The starting design was a 63-residue minibinder against a hemerythrin-like domain-containing protein from Rhodopirellula sp.

Target sequence: MEAMMAVTTATSTKVLVVNSAFLQEIKDGNPNLADAMQHLHHLCSSNETISQISCELTKVLNTLRMELALQFALEEAYGYVEVCKSHLHDLSEAAQSTRSEHNVLYGAITELAEAAEELQYRGVESEQLRTLIDDTCEFSRQLHHHEQAENDLIDQSFDLR

Starting binder: MSSSEITEILDEKFRKKLKKILERMQKKGIPFPEDLKLDEITDETVIKKAKKPIEKALKYLNL

Computed backbone of the complex, before any changes:
Amino acid sequence: MEAMMAVTTATSTKVLVVNSAFLQEIKDGNPNLADAMQHLHHLCSSNETISQISCELTKVLNTLRMELALQFALEEAYGYVEVCKSHLHDLSEAAQSTRSEHNVLYGAITELAEAAEELQYRGVESEQLRTLIDDTCEFSRQLHHHEQAENDLIDQSFDLR
Amino acid sequence: MSSSEITEILDEKFRKKLKKILERMQKKGIPFPEDLKLDEITDETVIKKAKKPIEKALKYLNL
């Protein structure tokens, strides 16, 4: 049986796979991201005043931007690996799709954080804040689904190892 | 704060987080990705591999 778990030399044909052990350790070792996601979820259902929600939302979104940047950078550097041949090739389409979701999530969190800062700077109106909260809740769902997709990919990759 | 200073902050945070992950993996007996070694974490080769992902993060974060 020939197994190629890691290849350092590029060829013309490569598949994207995950290093499931490393990817799992990245995700398990980031309580700051988990805390930020939970805080965001709380704000989406909060009855706090408009001023309190706006200030907390700006802080949470900026924290989340930084924590996502660090986690995604680690994942893309060492968690997602291009190899010439792998028994995990059947998972390559899922790995590619899941990694590409980082681009969408980056764009979304950036727009939300900038919108939150602009609302705080220009003065908060209840309709604009409600729209921002709704968009933030949608982002929170997208991020959760992304994390679940990565967890599923990790589990499937462990099963095939 | 300049773009160069922000990049250095992200590089530092990336390196520290990577070191903690590798230390945890070593304690669990899990093999490191690629040919990484704990005493090479500050090596420019390791930082170079993270360069594109961090530049991407900076671009999206407007940092």

All structures and binding effects here are model predictions, and experiments might show otherwise.

The binder lay with two helices across a largely helical site. Its first helix covered the target's hydrophobic Phe22, Ile26, Leu70, Leu74 and Tyr78, while its Arg24 and Lys28 formed salt bridges with target Glu25. Its second helix ran over the target's Ala69, Ala73 and Ala77 toward Tyr106.

## Variant 1: P53W

Binder Pro53, in the second helix, packed against target Ala73, Glu76 and Ala77. P53W was predicted to make binding much worse. Tryptophan reached target Phe72, His102 and Tyr106 and hydrogen-bonded to Glu76, but binder Lys56 lost its salt bridge, and Ala57 and Leu61 left target Ala69. The bulky ring probably displaced the helix.

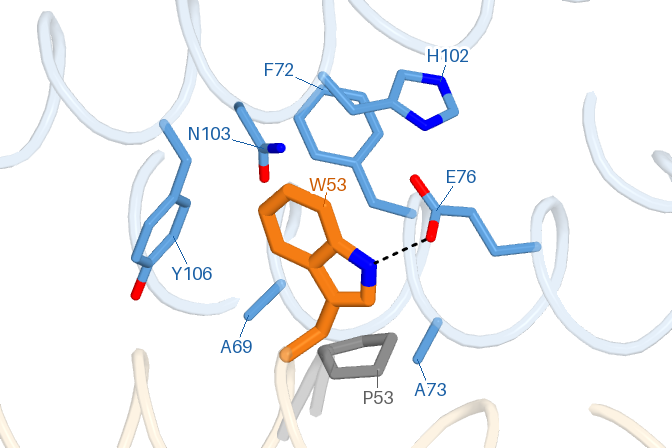
P53W near target Phe72, Glu76 and Tyr106, with the old binder laid onto the new pose (old side chain gray, new orange, target residues blue). Each close-up shows one of several predicted models, with close polar atoms joined by dashes; the description keeps to bonds found in a majority of the models.

## Variant 2: F14L

Binder Phe14, in the first helix, touched target Ala73, Leu74 and Tyr78. With F14L, predicted binding went up, and this variant became the running best. Leucine kept only the Leu74 contact, so a smaller hydrophobic side chain may simply have fitted more comfortably between the helices.

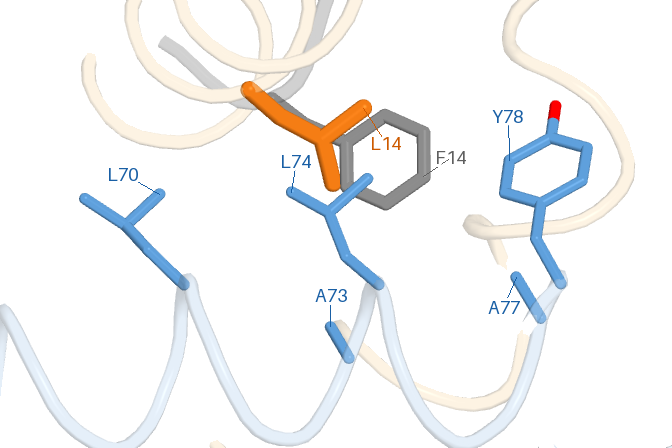
F14L beside target Ala73, Leu74 and Tyr78.

## Variant 3: L18Y

One turn along, binder Leu18 sat against target Phe22, Leu74 and Tyr78. According to the structural model, L18Y greatly decreased binding. Tyrosine touched the same residues, so contacts did not explain the drop; its size or hydroxyl may have suited this hydrophobic patch poorly.

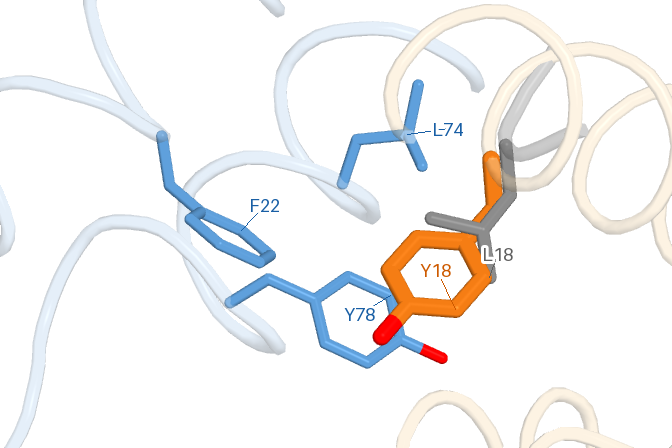
L18Y among target Phe22, Leu74 and Tyr78.

## Variant 4: L14R

The binder's newly introduced Leu14 rested on target Leu74. The L14R variant was expected to bind far more weakly than the running best. It could not be placed reliably on the target, plausibly because a long, charged side chain was costly to bury there.

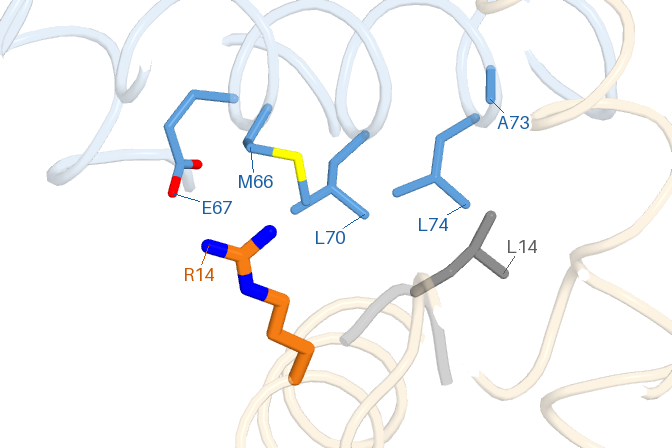
L14R laid onto the earlier design's pose, near target Glu67, Leu70 and Leu74.

## Variant 5: L10A

Binder Leu10, early in the first helix, packed against target Met66 and Leu70. L10A made the binder a much worse partner in the prediction. Alanine only grazed Leu70, suggesting that this patch needed leucine's reach to stay covered.

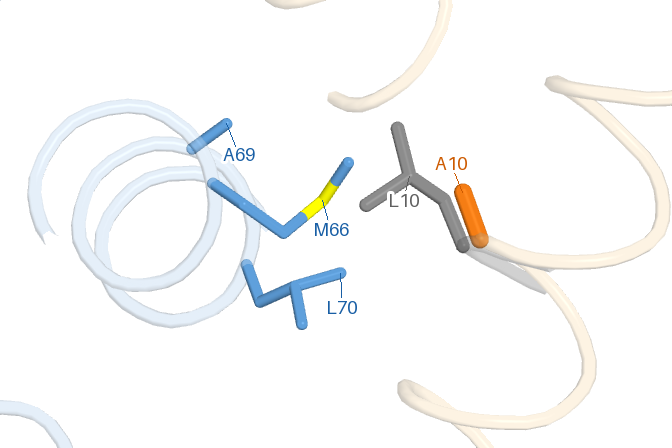
L10A beside target Met66, Ala69 and Leu70.

## Variant 6: L18I

L18I replaced the binder leucine facing target Phe22, Leu74 and Tyr78 with its isomer. Modelled binding went down. Isoleucine kept those contacts, but neighboring binder Lys17 lost its hold on target Asn30, Glu67 and Leu70. Branching close to the backbone may have shifted the helix; together with the tyrosine result, this suggested that shape mattered here.

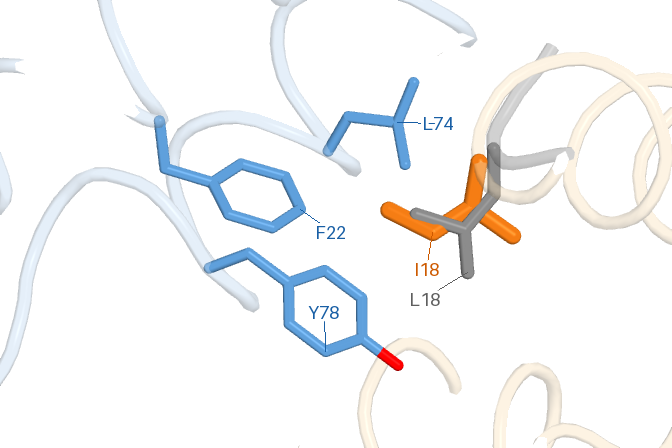
L18I among target Phe22, Leu74 and Tyr78.

## Variant 7: Y60S

Binder Tyr60, late in the second helix, packed against target Asn103 and Tyr106, and its backbone hydrogen-bonded to Thr110. The model indicated that Y60S sharply decreased binding. Serine made no lasting contact, and binder Pro53 left target Ala73. New contacts elsewhere apparently could not replace the ring.

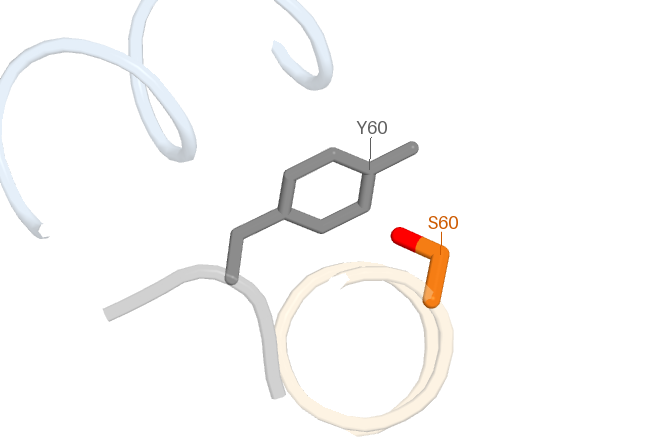
Y60S, with the old binder laid onto the new pose and no target residue near enough to draw.

## Variant 8: P33A

Pro33, in the loop between the binder's helices, lay against target Phe22. The P33A variant was predicted to bind much more weakly than the running best. Alanine merely brushed target Asn19 and Phe22, and binder Lys28 stopped packing against Glu25. Proline probably supplied both contact surface and loop rigidity.

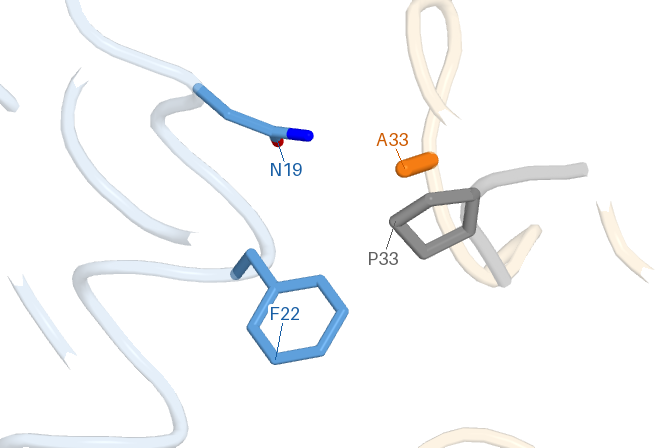
P33A near target Asn19 and Phe22, with the old binder laid onto the new pose.

## Variant 9: L63S

The binder's last residue, Leu63, lightly touched target Arg65 and Met66. L63S made predicted binding far worse. Serine gained a hydrogen bond to target Glu114, and binder Tyr60 gained contacts too, leaving the loss unexplained. Leucine may have helped position the binder's tail.

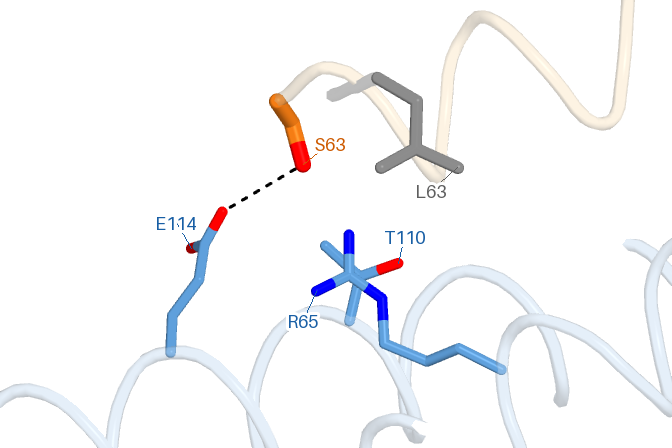
L63S near target Arg65, Thr110 and Glu114, with the old binder laid onto the new pose.

## Variant 10: M25F

Binder Met25, late in the first helix, packed against target Phe22 and Glu25. With M25F, computed binding fell steeply. Phenylalanine added target Ala21, but binder Lys28 lost its packing against Glu25. A rigid ring probably fitted less well than flexible methionine.

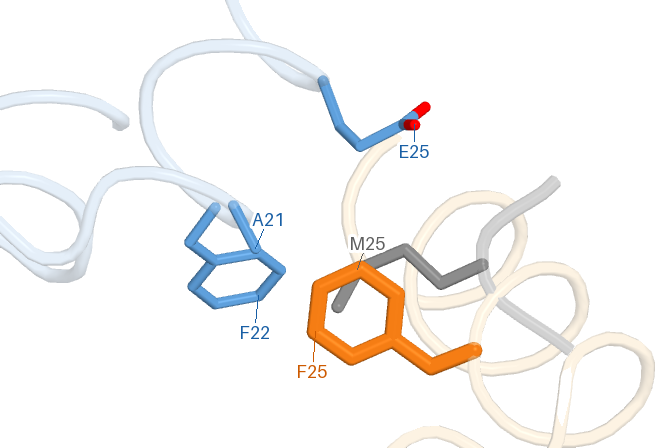
M25F beside target Ala21, Phe22 and Glu25.

## Variant 11: Y60V

Y60V put a small hydrophobic residue in place of the binder tyrosine that met target Asn103, Tyr106 and Thr110. In the structural model, it greatly decreased binding. Valine touched target Arg65 and Tyr106 and made a backbone hydrogen bond to Arg65, while binder Leu10 lost target Met66. Like serine, it seemed too small to stand in for the ring.

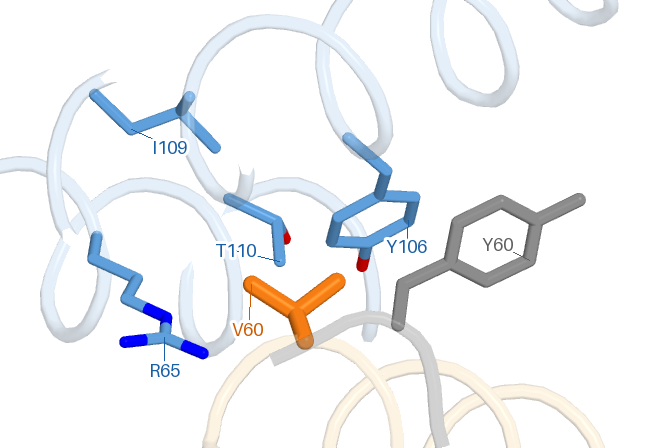
Y60V near target Arg65, Tyr106 and Thr110, with the old binder laid onto the new pose.

## Variant 12: P53F

In the running best, binder Pro53 sat on target Ala73 and Glu76. The P53F variant was expected to show far weaker binding. Phenylalanine kept both contacts and added target Phe72, His102 and Tyr106. As with tryptophan, extra contact did not help, suggesting that the helix needed a compact residue to sit close.

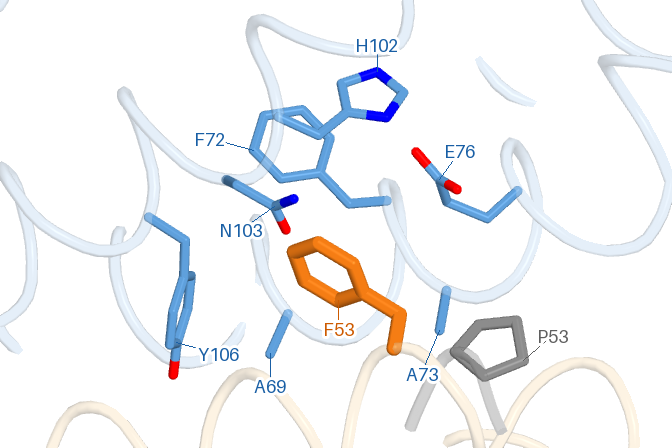
P53F near target Phe72, Ala73, Glu76 and Tyr106.

## Variant 13: N62L

Asn62, in the binder's tail, touched target Thr110 and hydrogen-bonded to Glu114. N62L was predicted to make the binder hold the target much less well. Leucine lost both contacts and only skimmed target Arg65, probably because it offered no side-chain hydrogen bond to this polar edge.

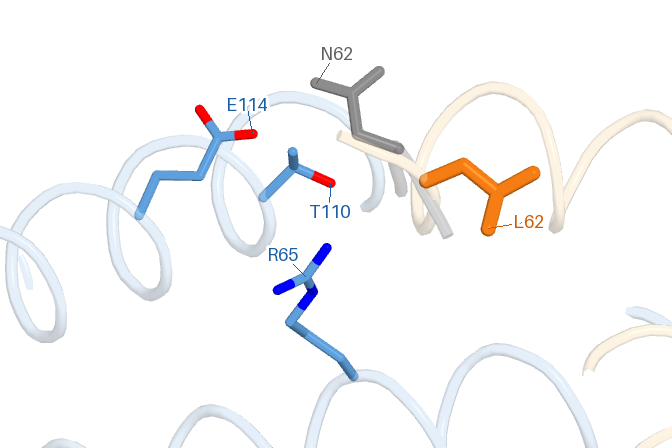
N62L near target Arg65, Thr110 and Glu114.

## Variant 14: M25Y

M25Y placed tyrosine where binder Met25 met target Phe22 and Glu25. Predicted binding dropped sharply. Tyrosine hydrogen-bonded to the backbone of target Ala21 and Phe22, but binder Lys28 again lost its packing against Glu25, and Lys17 lost its salt bridge to target Glu67. Both aromatic rings thus appeared to disturb the first helix's fit.

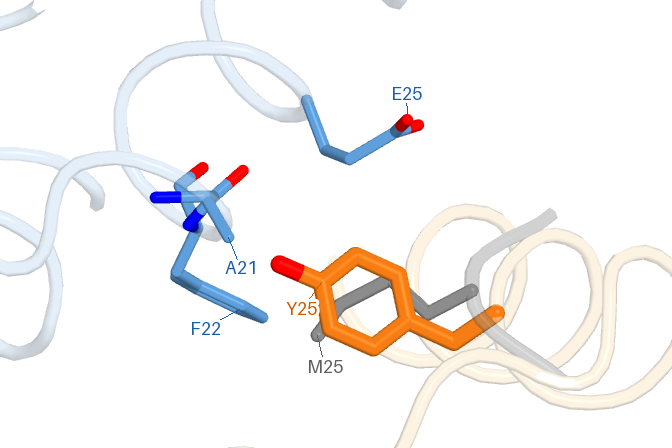
M25Y beside target Ala21, Phe22 and Glu25.

## Variant 15: K17R

Binder Lys17 hydrogen-bonded to target Asn30, formed a salt bridge with Glu67, and lay across Leu70 and Leu74. According to the model, K17R increased binding, and it joined F14L in the running best. Arginine hydrogen-bonded to target Gln71 and the Ile26 backbone while packing against Asn30 and Leu74. Binder Lys13 took over the Glu67 salt bridge, and binder Asp35 and Lys52 reached target Tyr78 and Ala77, respectively. The branched guanidinium group probably helped by linking two target helices.

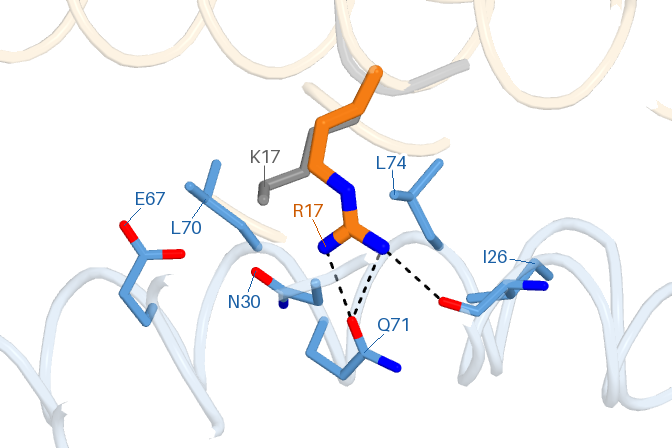
K17R among target Ile26, Asn30, Glu67, Gln71 and Leu74.

## Variant 16: K52R

Binder Lys52, in the second helix, packed against target Ala77 and hydrogen-bonded to its backbone. The K52R variant was predicted to bind about as well as the running best and was not kept. Arginine made the same contacts, so either long, basic side chain seemed adequate.

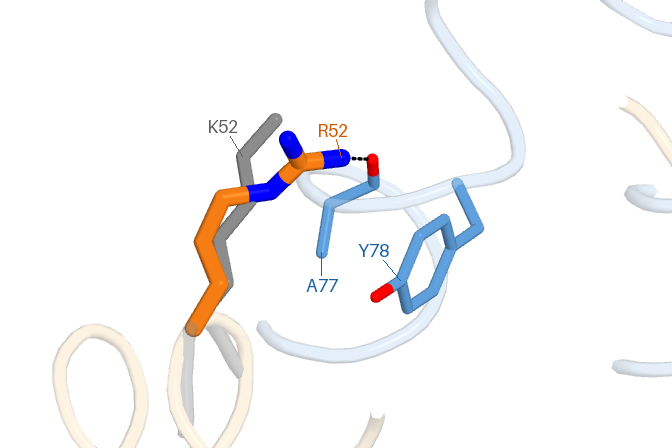
K52R beside target Ala77 and Tyr78.

## The resulting design

The best design was F14L/K17R, with a confidently modelled interface and far better predicted binding than the start.

Final binder: MSSSEITEILDEKLRKRLKKILERMQKKGIPFPEDLKLDEITDETVIKKAKKPIEKALKYLNL

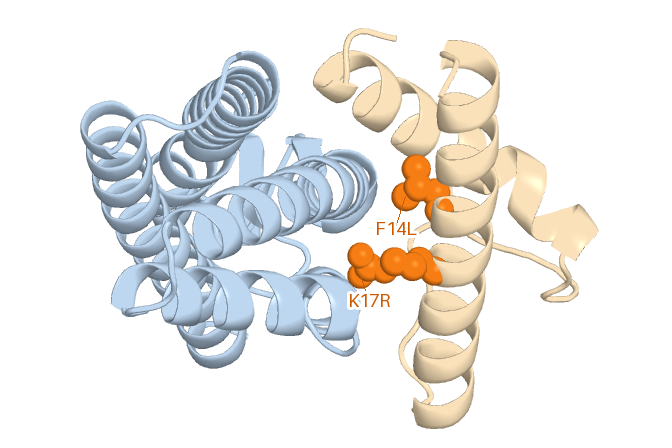
The whole final complex, with the target pale blue, the binder pale orange and the F14L/K17R side chains as orange spheres.

On the binder's first helix, the predictions favored leucines at 10 and 14 over target Met66, Leu70 and Leu74, and flexible Met25 against target Phe22. Basic residues flanked this core: Arg17 bridged target Ile26 and Gln71, Lys13 paired with target Glu67, and Arg24 and Lys28 paired with target Glu25.

On the second helix, they favored compact Pro53 against the target's alanine-rich face, lysine or arginine at 52, and the large ring of Tyr60, which ended up against target Ala69, Phe72, Glu76 and Tyr106. Binder Leu18, Pro33, Asn62 and Leu63 were not among the final design's main contacts, yet each had been preferred to every replacement tried.

The predictions disfavored aromatics at binder positions 18, 25 and 53, isoleucine at 18, arginine at 14, small residues at 10 and 60, alanine at 33, and swapping the polar and hydrophobic character of 62 or 63. Overall, they favored well-fitted aliphatic side chains bordered by hydrogen-bonding ones over bulk that merely touched more of the target.